Antibody Fv variants against a Bradyrhizobium DUF6894 protein

A tyrosine on a strand marks the binding site of the target, a DUF6894 domain-containing protein from Bradyrhizobium. The site also takes in an acidic loop and a helix bearing alanines and charged residues.

Target sequence: MTRYFFDYRPSDSEVAIDETGHELESLDAARAMAFAALGDAAFDKGRDAHEFRLTIDIREGSEVVGTATVTISTT

Starting Fv: VH: QVELVQSGAEVKKPGESLKISCKGSGYNPEFSSIGWVRQAPGKGLEWMGEILFYDSDTEYSPSFQGQVTISADKSISTAYLQWSSLKASDTAMYYCARRITTQFILRYWGQGTLVTVSS VL: DIALTQPASVSGSPGQSITISCTGTSSDILGRYLVSWYQQHPGKAPKLMIYENSYRPSGVSNRFSGSKSGNTASLTISGLQAEDEADYYCSSKGSGSNEIVFGGGTKLTVL

Backbone model:
């Protein structure tokens, strides 16, 4: 088990720092959690906006060990 | 469609036990938390605590630590709130609400369970 | 511990705009965390109206807007209607690991 932190960025200028974290089996488990959170956020926000970018930085201690991003755009 | 359905209203006497439920559907429960929110008659919302289905990790508000038990059965997507010995002051509406574990947003709410405790 | 302060009540007339404030009590906590707003009619479950400081869930009128500056968040309701009469709660992360805190609530009366 390793403690991973998930900093959520709903825009380039706003961030919610995760000071709590979660004990997870692996980085793959942390990526799955980040993906689930981003999927839900993108689904809801996509009803109101047609261009946006949501990012979660996955940290172990102070080091970013993964980043998950969803980008929505229209053509 | 995400839906949270709570067990029905309860009328109890002081000293009795009670377990109420919140069943979720329309989402993968594994990476979700279910929180419990209390609202005494005429009062505001109070976060009581939550449980993460992934590992049954629970957290309680300091005000409710030792007063209630939060538990879950992941196999049926159900969370529970339980008292071993009810008090009249436990009379309130109890809501469950779903949270994504990396966000502090209660996006989906159950309909509420009214618990009335009177002599 | 973190507390969120709201006015106990606000009022406005149909067609007017009103603003409800929400201020953190002890640190720049709202500057670090995202704010949500909930509407509650009597006997009903709370409904999410604003999340991520300023975004509306699907099905919420654009008469509702949110903003945050420093340690204060604001919910603005324009074009007041009778059905807007309800209790409104702000919310953010608390000091516990996954703790969520609510403001004390604001009763909106539409006169």
């Amino acid at each position: 088990m390793t403690r991973y932190f998930f900093d959520y960025r709903p825009s380039d200028s706003e961030v919610a720092i995760d000071e709590t974290g979660h004990e997870l089996e692996s980085l793959d488990a942390a990526r799955a959690m980040a993906f689930a959170a981003l999927g839900d956020a993108a689904f809801d926000k996509g009803r109101d906006a047609h261009e946006f970018r949501l990012t979660i930085d996955i940290r172990e201690g102070s080091e970013v060990v993964g980043t998950a991003t969803v980008t929505i755009s229209t053509t | 469609q995400v839906e949270l359905v709570q067990s029905g209203a309860e009328v109890k006497k002081p000293g009795e036990s009670l377990k109420i439920s919140c069943k979720g559907s329309g989402y993968n429960p594994e990476f979700s938390s279910i929180g419990w929110v209390r609202q005494a008659p005429g009062k505001g919302l109070e976060w009581m605590g939550e449980i993460l289905f992934y590992d049954s990790d629970t957290e309680y508000s300091p005000s409710f630590q030792g007063q209630v038990t939060i538990s879950a059965d992941k196999s049926i997507s159900t969370a529970y709130l339980q008292w071993s010995s009810l008090k009249a002051s436990d009379t309130a509406m109890y809501y469950c609400a779903r949270r994504i574990t990396t966000q502090f947003i209660l996006r989906y709410w159950g309909q509420g369970t009214l618990v009335t405790v009177s002599s | 511990d973190i507390a969120l302060t709201q006015p106990a009540s606000v009022s406005g007339s149909p067609g007017q705009s009103i603003t409800i404030s929400c201020t953190g009590t002890s640190s720049d906590i709202l500057g670090r965390y995202l704010v949500s707003w909930y509407q509650q009619h009597p006997g009903k479950a709370p409904k999410l109206m604003i999340y991520e400081n300023s975004y509306r869930p699907s099905g919420v009128s654009n008469r509702f807007s949110g903003s945050k500056s420093g340690n204060t968040a604001s919910l603005t309701i324009s074009g007041l209607q009778a059905e807007d009469e309800a209790d409104y709660y702000c919310s953010s992360k608390g000091s516990g690991s996954n703790e969520i805190v609510f403001g004390g609530g604001t009763k909106l009366t539409v006169l």

All structures and effects described here are computed, and none is measured by experiment. Numbering is sequential along each chain. Each mutation is made on the working design, the best so far, which is initially the starting Fv.

Light Y55A removes a CDR-L2 ring that rests against target K45. Predicted binding versus the working design is equivalent. Alanine makes no lasting contact and light L34 leaves target Y8, suggesting that both contacts are dispensable here. Tyrosine stays.

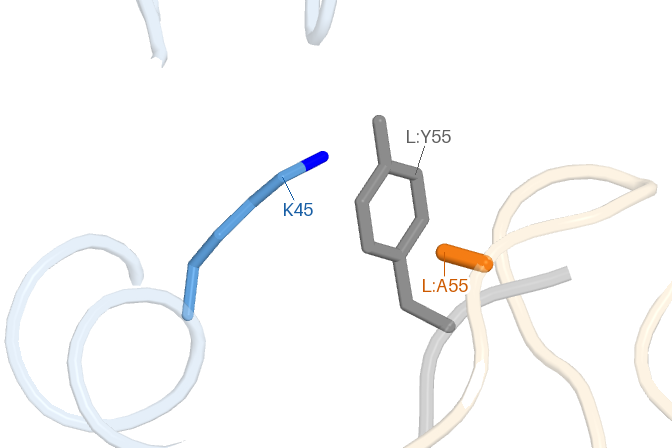
Light Y55A beside target K45, with the old side chain gray, the new one orange and the target blue. Here and below, any dashes link polar atoms that lie close in one sampled model; the text goes by what most predictions agree on, which may be fewer bonds.

Light Y55Q puts a polar amide in place of the same ring on target K45. This leaves predicted affinity as it is. The contacts lost are the same as with alanine, again implying that the ring adds little. The mutation is not kept.

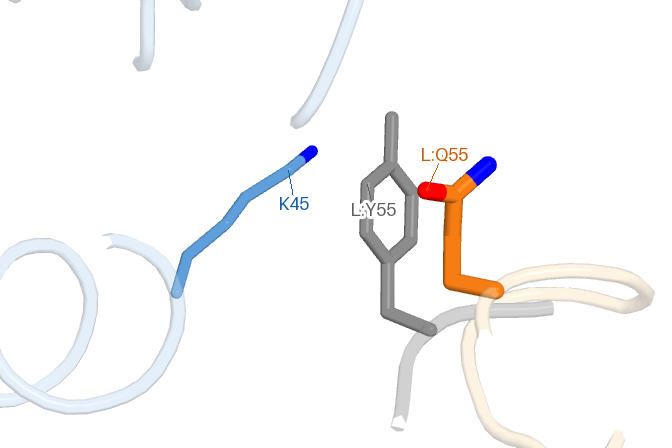
Light Y55Q beside target K45.

Heavy Y54W enlarges a CDR-H2 aromatic residue lying against target L24. Applied to the working design, it yields an equivalent predicted binder. Tryptophan finds no stable partner and light S97 loses its backbone hydrogen bond to target T20, apparently at little cost. Tyrosine is retained.

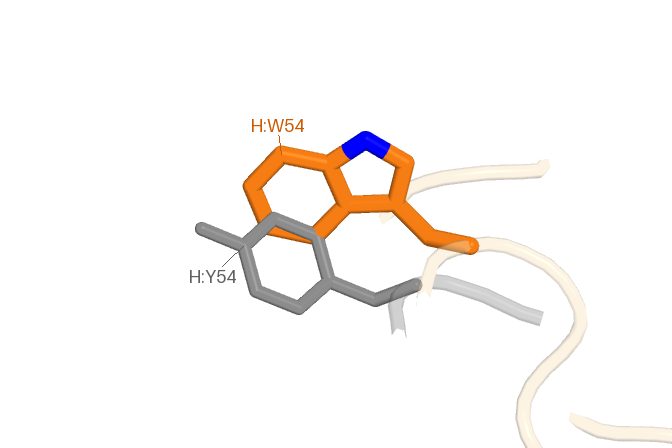
Heavy Y54W, with the old binder overlaid on the new pose.

Heavy D55T removes a CDR-H2 negative charge that grazes target E23. It appears inconsequential for modelled binding and is set aside. Threonine has no persistent contact, so the position is probably peripheral.

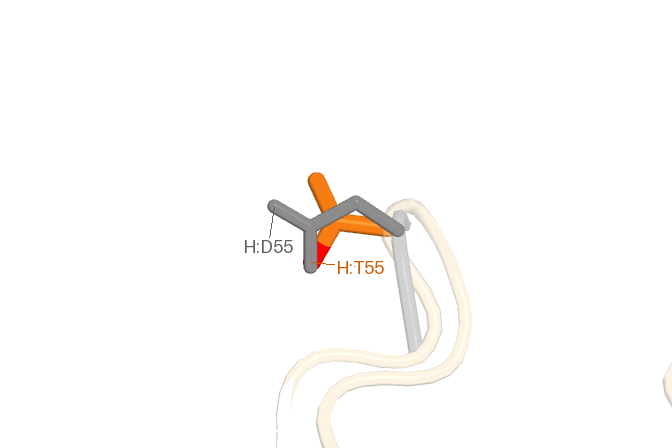
Heavy D55T, with the old binder overlaid on the new pose.

Heavy I100L moves the branch point of a CDR-H3 side chain that leans on target D40. Against the working design, computed binding is about equal. Leucine keeps that contact, which may be all this background requires. Isoleucine stays.

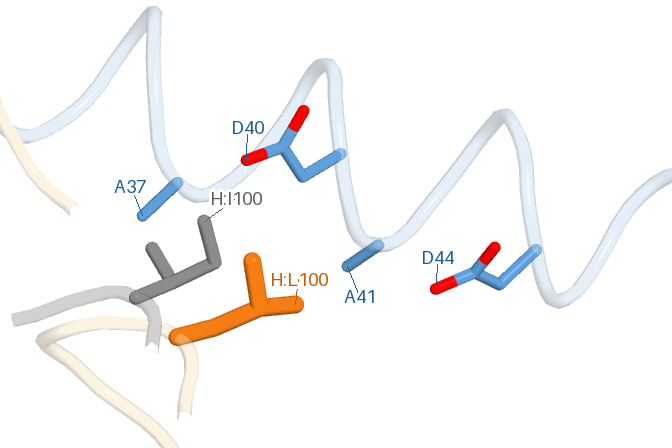
Heavy I100L among target A37, D40, A41 and D44.

Heavy I100V shortens the same side chain on target D40. Expected affinity is essentially unchanged. Valine meets target D44 instead, perhaps an even trade, while light S97 loses its backbone hydrogen bond to target T20. The mutation is dropped.

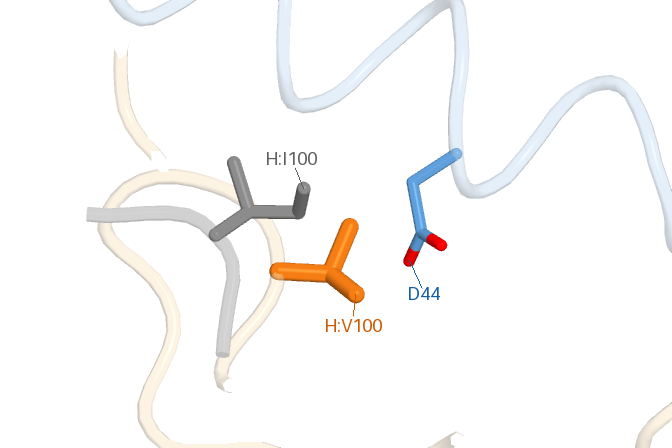
Heavy I100V near target D44, with the old binder overlaid on the new pose.

Light S97Y enlarges a CDR-L3 serine that touches target T20 and shares a backbone hydrogen bond with it. The result is a comparable binder in prediction. Tyrosine preserves both interactions, plausibly because a backbone bond tolerates different side chains, and also reaches target E19. Serine is retained.

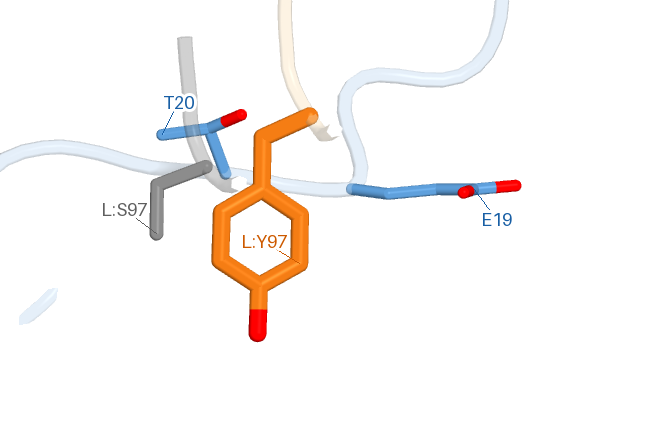
Light S97Y beside target E19 and T20.

Light Y33S shrinks a CDR-L1 tyrosine that hydrogen-bonds to target E19. It appears beneficial to predicted binding and enters the working design. Serine only brushes target V15 and A16. Heavy F31 leaves target A36, heavy R98 loses its salt bridge to target D40, and light S97 loses its backbone bond to target T20. These losses do not explain the gain, though less bulk may suit the target loop.

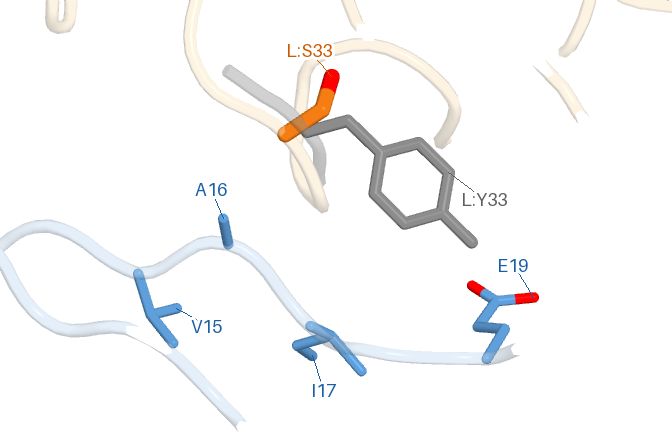
Light Y33S near target V15, A16, I17 and E19.

Light L34T puts a smaller, polar residue where a CDR-L1 leucine nestles against target Y8, P10 and A16. Predicted binding is weaker than that of the working design. Threonine merely skims target P10, and the pose shifts. Heavy F31 and R98 gain contacts on the target helix, while heavy I100 and T102 lose some. Leucine probably supplies the nonpolar bulk this patch needs, and it stays.

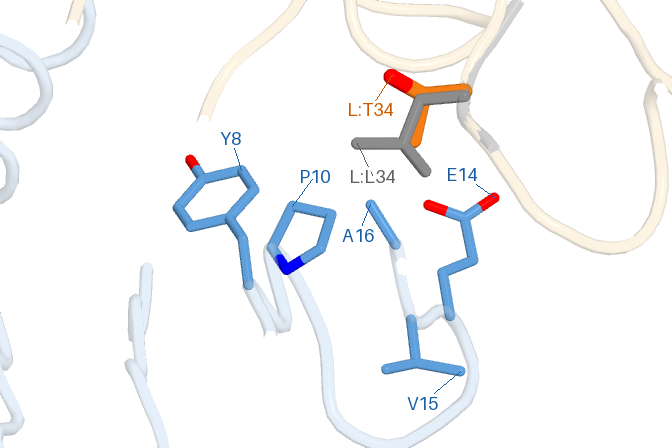
Light L34T among target Y8, P10, E14, V15 and A16.

Light E99T neutralizes a CDR-L3 glutamate with no regular target contact. It improves computed affinity and is carried forward. Threonine also stays clear of the target, but heavy F31 gains packing against target M33 and A36, and heavy R98 regains its salt bridge to target D40, while heavy I100 leaves target D44. The effect seems indirect, possibly through reduced repulsion from an acidic target.

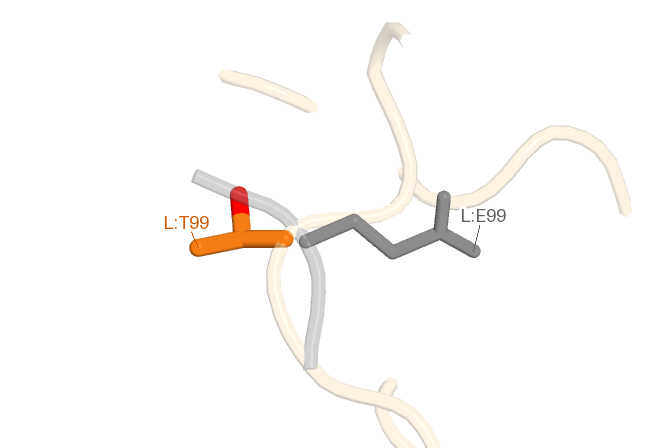
Light E99T, with the old binder overlaid on the new pose.

Light K93F replaces a CDR-L3 lysine that lies against target I17 and pairs with target E19. In this background it yields an equivalent modelled binder. Phenylalanine holds no contact, and small gains and losses elsewhere may offset each other, such as heavy I100 reaching target D44 while heavy T102 leaves target I56. Lysine stays.

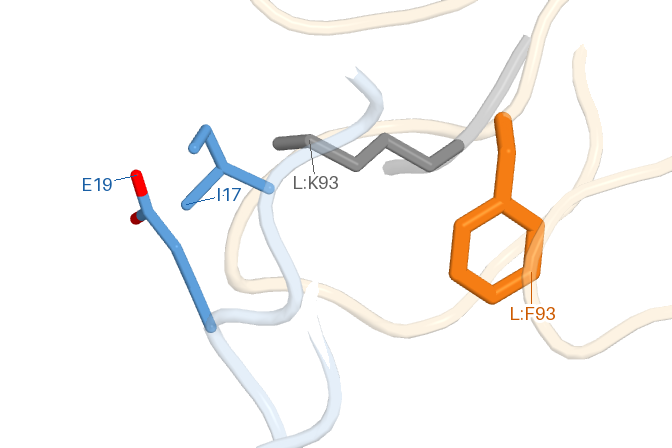
Light K93F beside target I17 and E19.

Heavy L52V shortens a CDR-H2 leucine in glancing contact with target H22 and M33. It appears detrimental to predicted binding and is discarded. Valine engages neither residue, and the salt bridge from heavy R98 to target D40 is lost among other rearrangements. Leucine may therefore help position its neighbors.

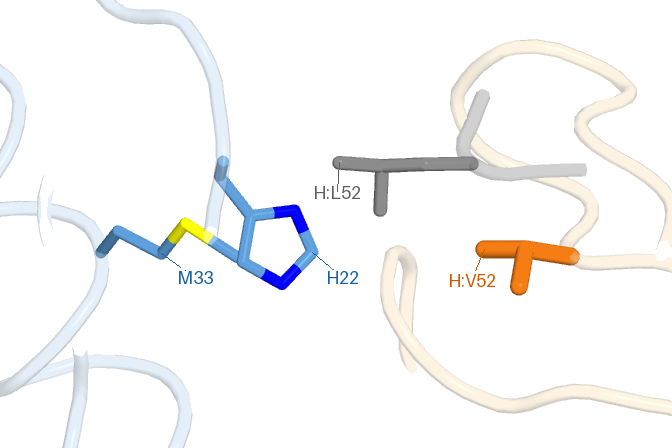
Heavy L52V near target H22 and M33.

Light E52F replaces a CDR-L2 glutamate that hydrogen-bonds to target Y8, touches target P10 and forms a salt bridge with target K45. Relative to the working design, computed binding is weaker. Phenylalanine rests on target Y8, the pose moves, and salt bridges from heavy R107 to target D48 and light R32 to target E19 break. Packing apparently cannot replace the carboxylate's polar bonds, and glutamate stays.

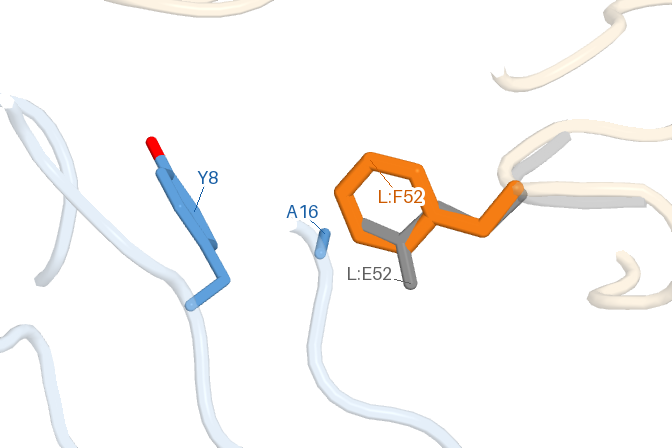
Light E52F near target Y8 and A16, with the old binder overlaid on the new pose.

Heavy I100L returns in a background where isoleucine contacts both target A37 and D40. Here it weakens predicted affinity and is not kept. Leucine holds only target D40. The earlier neutral result probably reflects that isoleucine then had no steady contact with target A37 to lose.

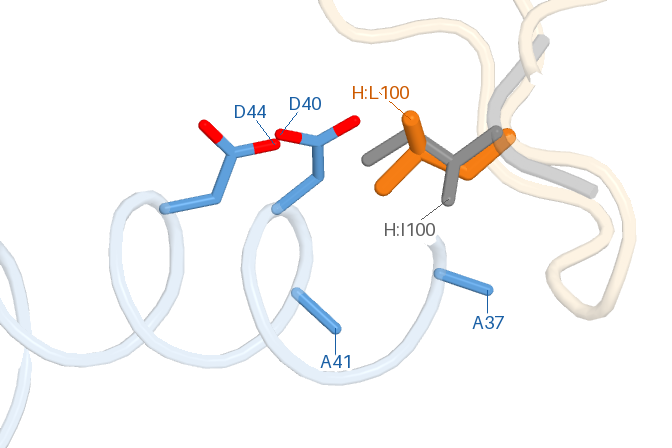
Heavy I100L beside target A37, D40, A41 and D44.

Heavy E59W substitutes a bulky ring for a CDR-H2 glutamate that sits against target T20. Applied here, it yields a looser predicted binder. Tryptophan forms no lasting contact, and light L34 trades target E14 for V15. The ring may fit poorly beside the target loop, and glutamate is retained.

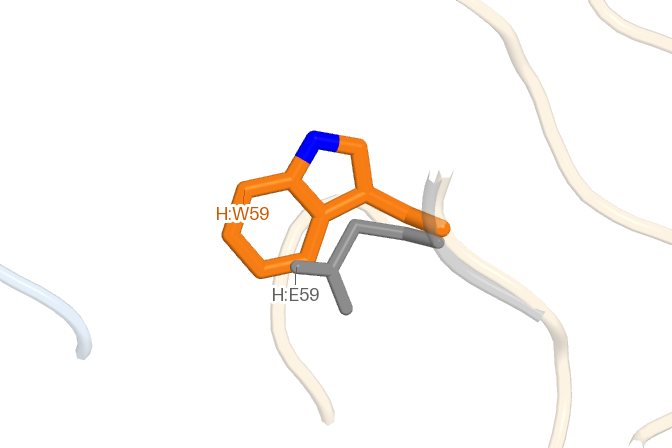
Heavy E59W, with the old binder overlaid on the new pose.

Light Y55K places a positive charge where tyrosine meets target K45. It appears severely detrimental to modelled binding and is rejected. No reliable pose emerges, so new contacts cannot be assigned. Since alanine and glutamine are tolerated in the starting background, repulsion from target K45 is a likelier cause than loss of the ring.

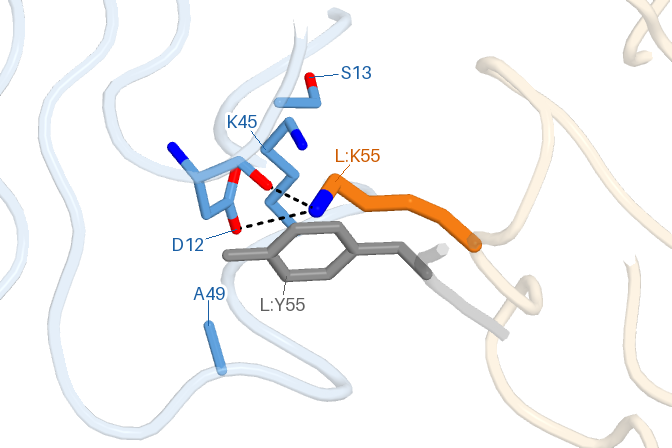
Light Y55K with target D12, S13, K45 and A49.

Light Y51F removes the hydroxyl from a framework tyrosine that both touches and hydrogen-bonds to target D48. Expected binding is weaker than for the working design. Phenylalanine keeps the packing but not the hydrogen bond, which points to the hydroxyl as the useful group. Tyrosine stays.

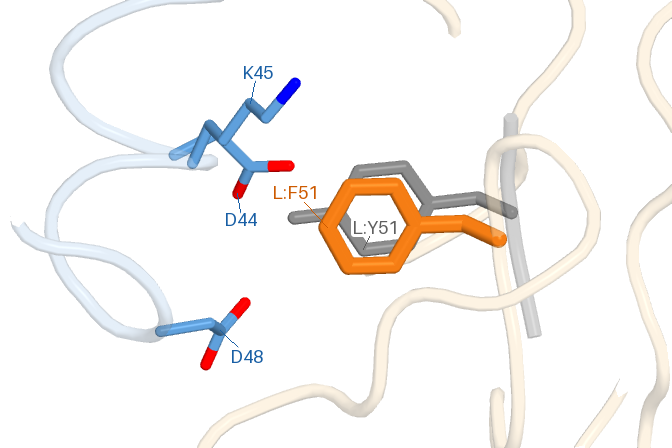
Light Y51F near target D44, K45 and D48.

Heavy Q103I replaces a CDR-H3 glutamine that hydrogen-bonds to target Y8 and lies against target Y8 and A41. It greatly improves predicted affinity and is adopted. Isoleucine packs against target Y8, heavy I100 picks up target A41, light Y51 reaches target K45, and light R32 trades its salt bridge to target E19 for a backbone-to-backbone hydrogen bond with target V15. Heavy T102 leaves target I56. The space between strand and helix likely suits a hydrophobic side chain better than an amide that must shed water.

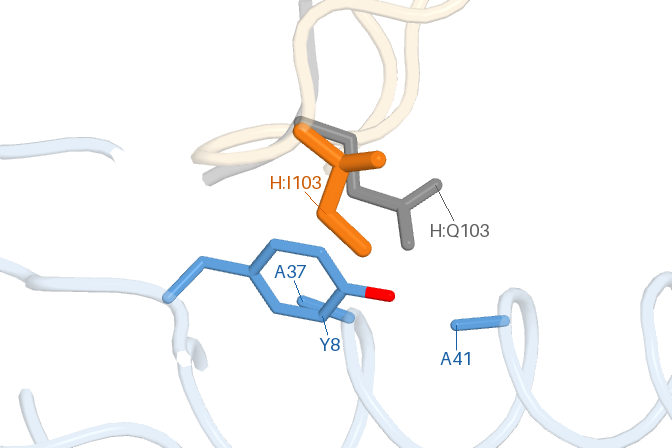
Heavy Q103I among target Y8, A37 and A41.

The best design overall combines light Y33S, light E99T and heavy Q103I. It has a confidently modelled interface and is predicted to bind far better than the start.

Final Fv: VH: QVELVQSGAEVKKPGESLKISCKGSGYNPEFSSIGWVRQAPGKGLEWMGEILFYDSDTEYSPSFQGQVTISADKSISTAYLQWSSLKASDTAMYYCARRITTIFILRYWGQGTLVTVSS VL: DIALTQPASVSGSPGQSITISCTGTSSDILGRSLVSWYQQHPGKAPKLMIYENSYRPSGVSNRFSGSKSGNTASLTISGLQAEDEADYYCSSKGSGSNTIVFGGGTKLTVL

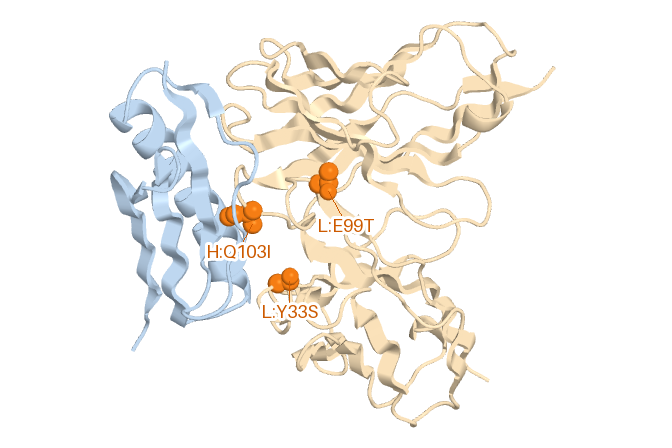
The final complex, with the target pale blue, the binder pale orange and side chains that differ from the start as orange spheres.

The predictions favor hydrophobic packing around target Y8, supplied by isoleucine at heavy 103 and leucine at light 34, with isoleucine at heavy 100 against the alanines of the target helix. Beside this core they favor specific polar groups: a carboxylate at light 52 for target Y8 and K45, and a tyrosine hydroxyl at light 51 for target D48. Heavy R98 and R107 pair with aspartates on the target helix, although no mutation tests them. At the margins, the preferred residues are a small serine at light 33, a neutral threonine at light 99, leucine at heavy 52 and glutamate at heavy 59.

The predictions disfavor lysine at light 55 most strongly. They also argue against aromatic rings at light 52 or heavy 59, shorter side chains at light 34 or heavy 52, loss of the light Y51 hydroxyl, and leucine at heavy 100 once that position reaches target A37.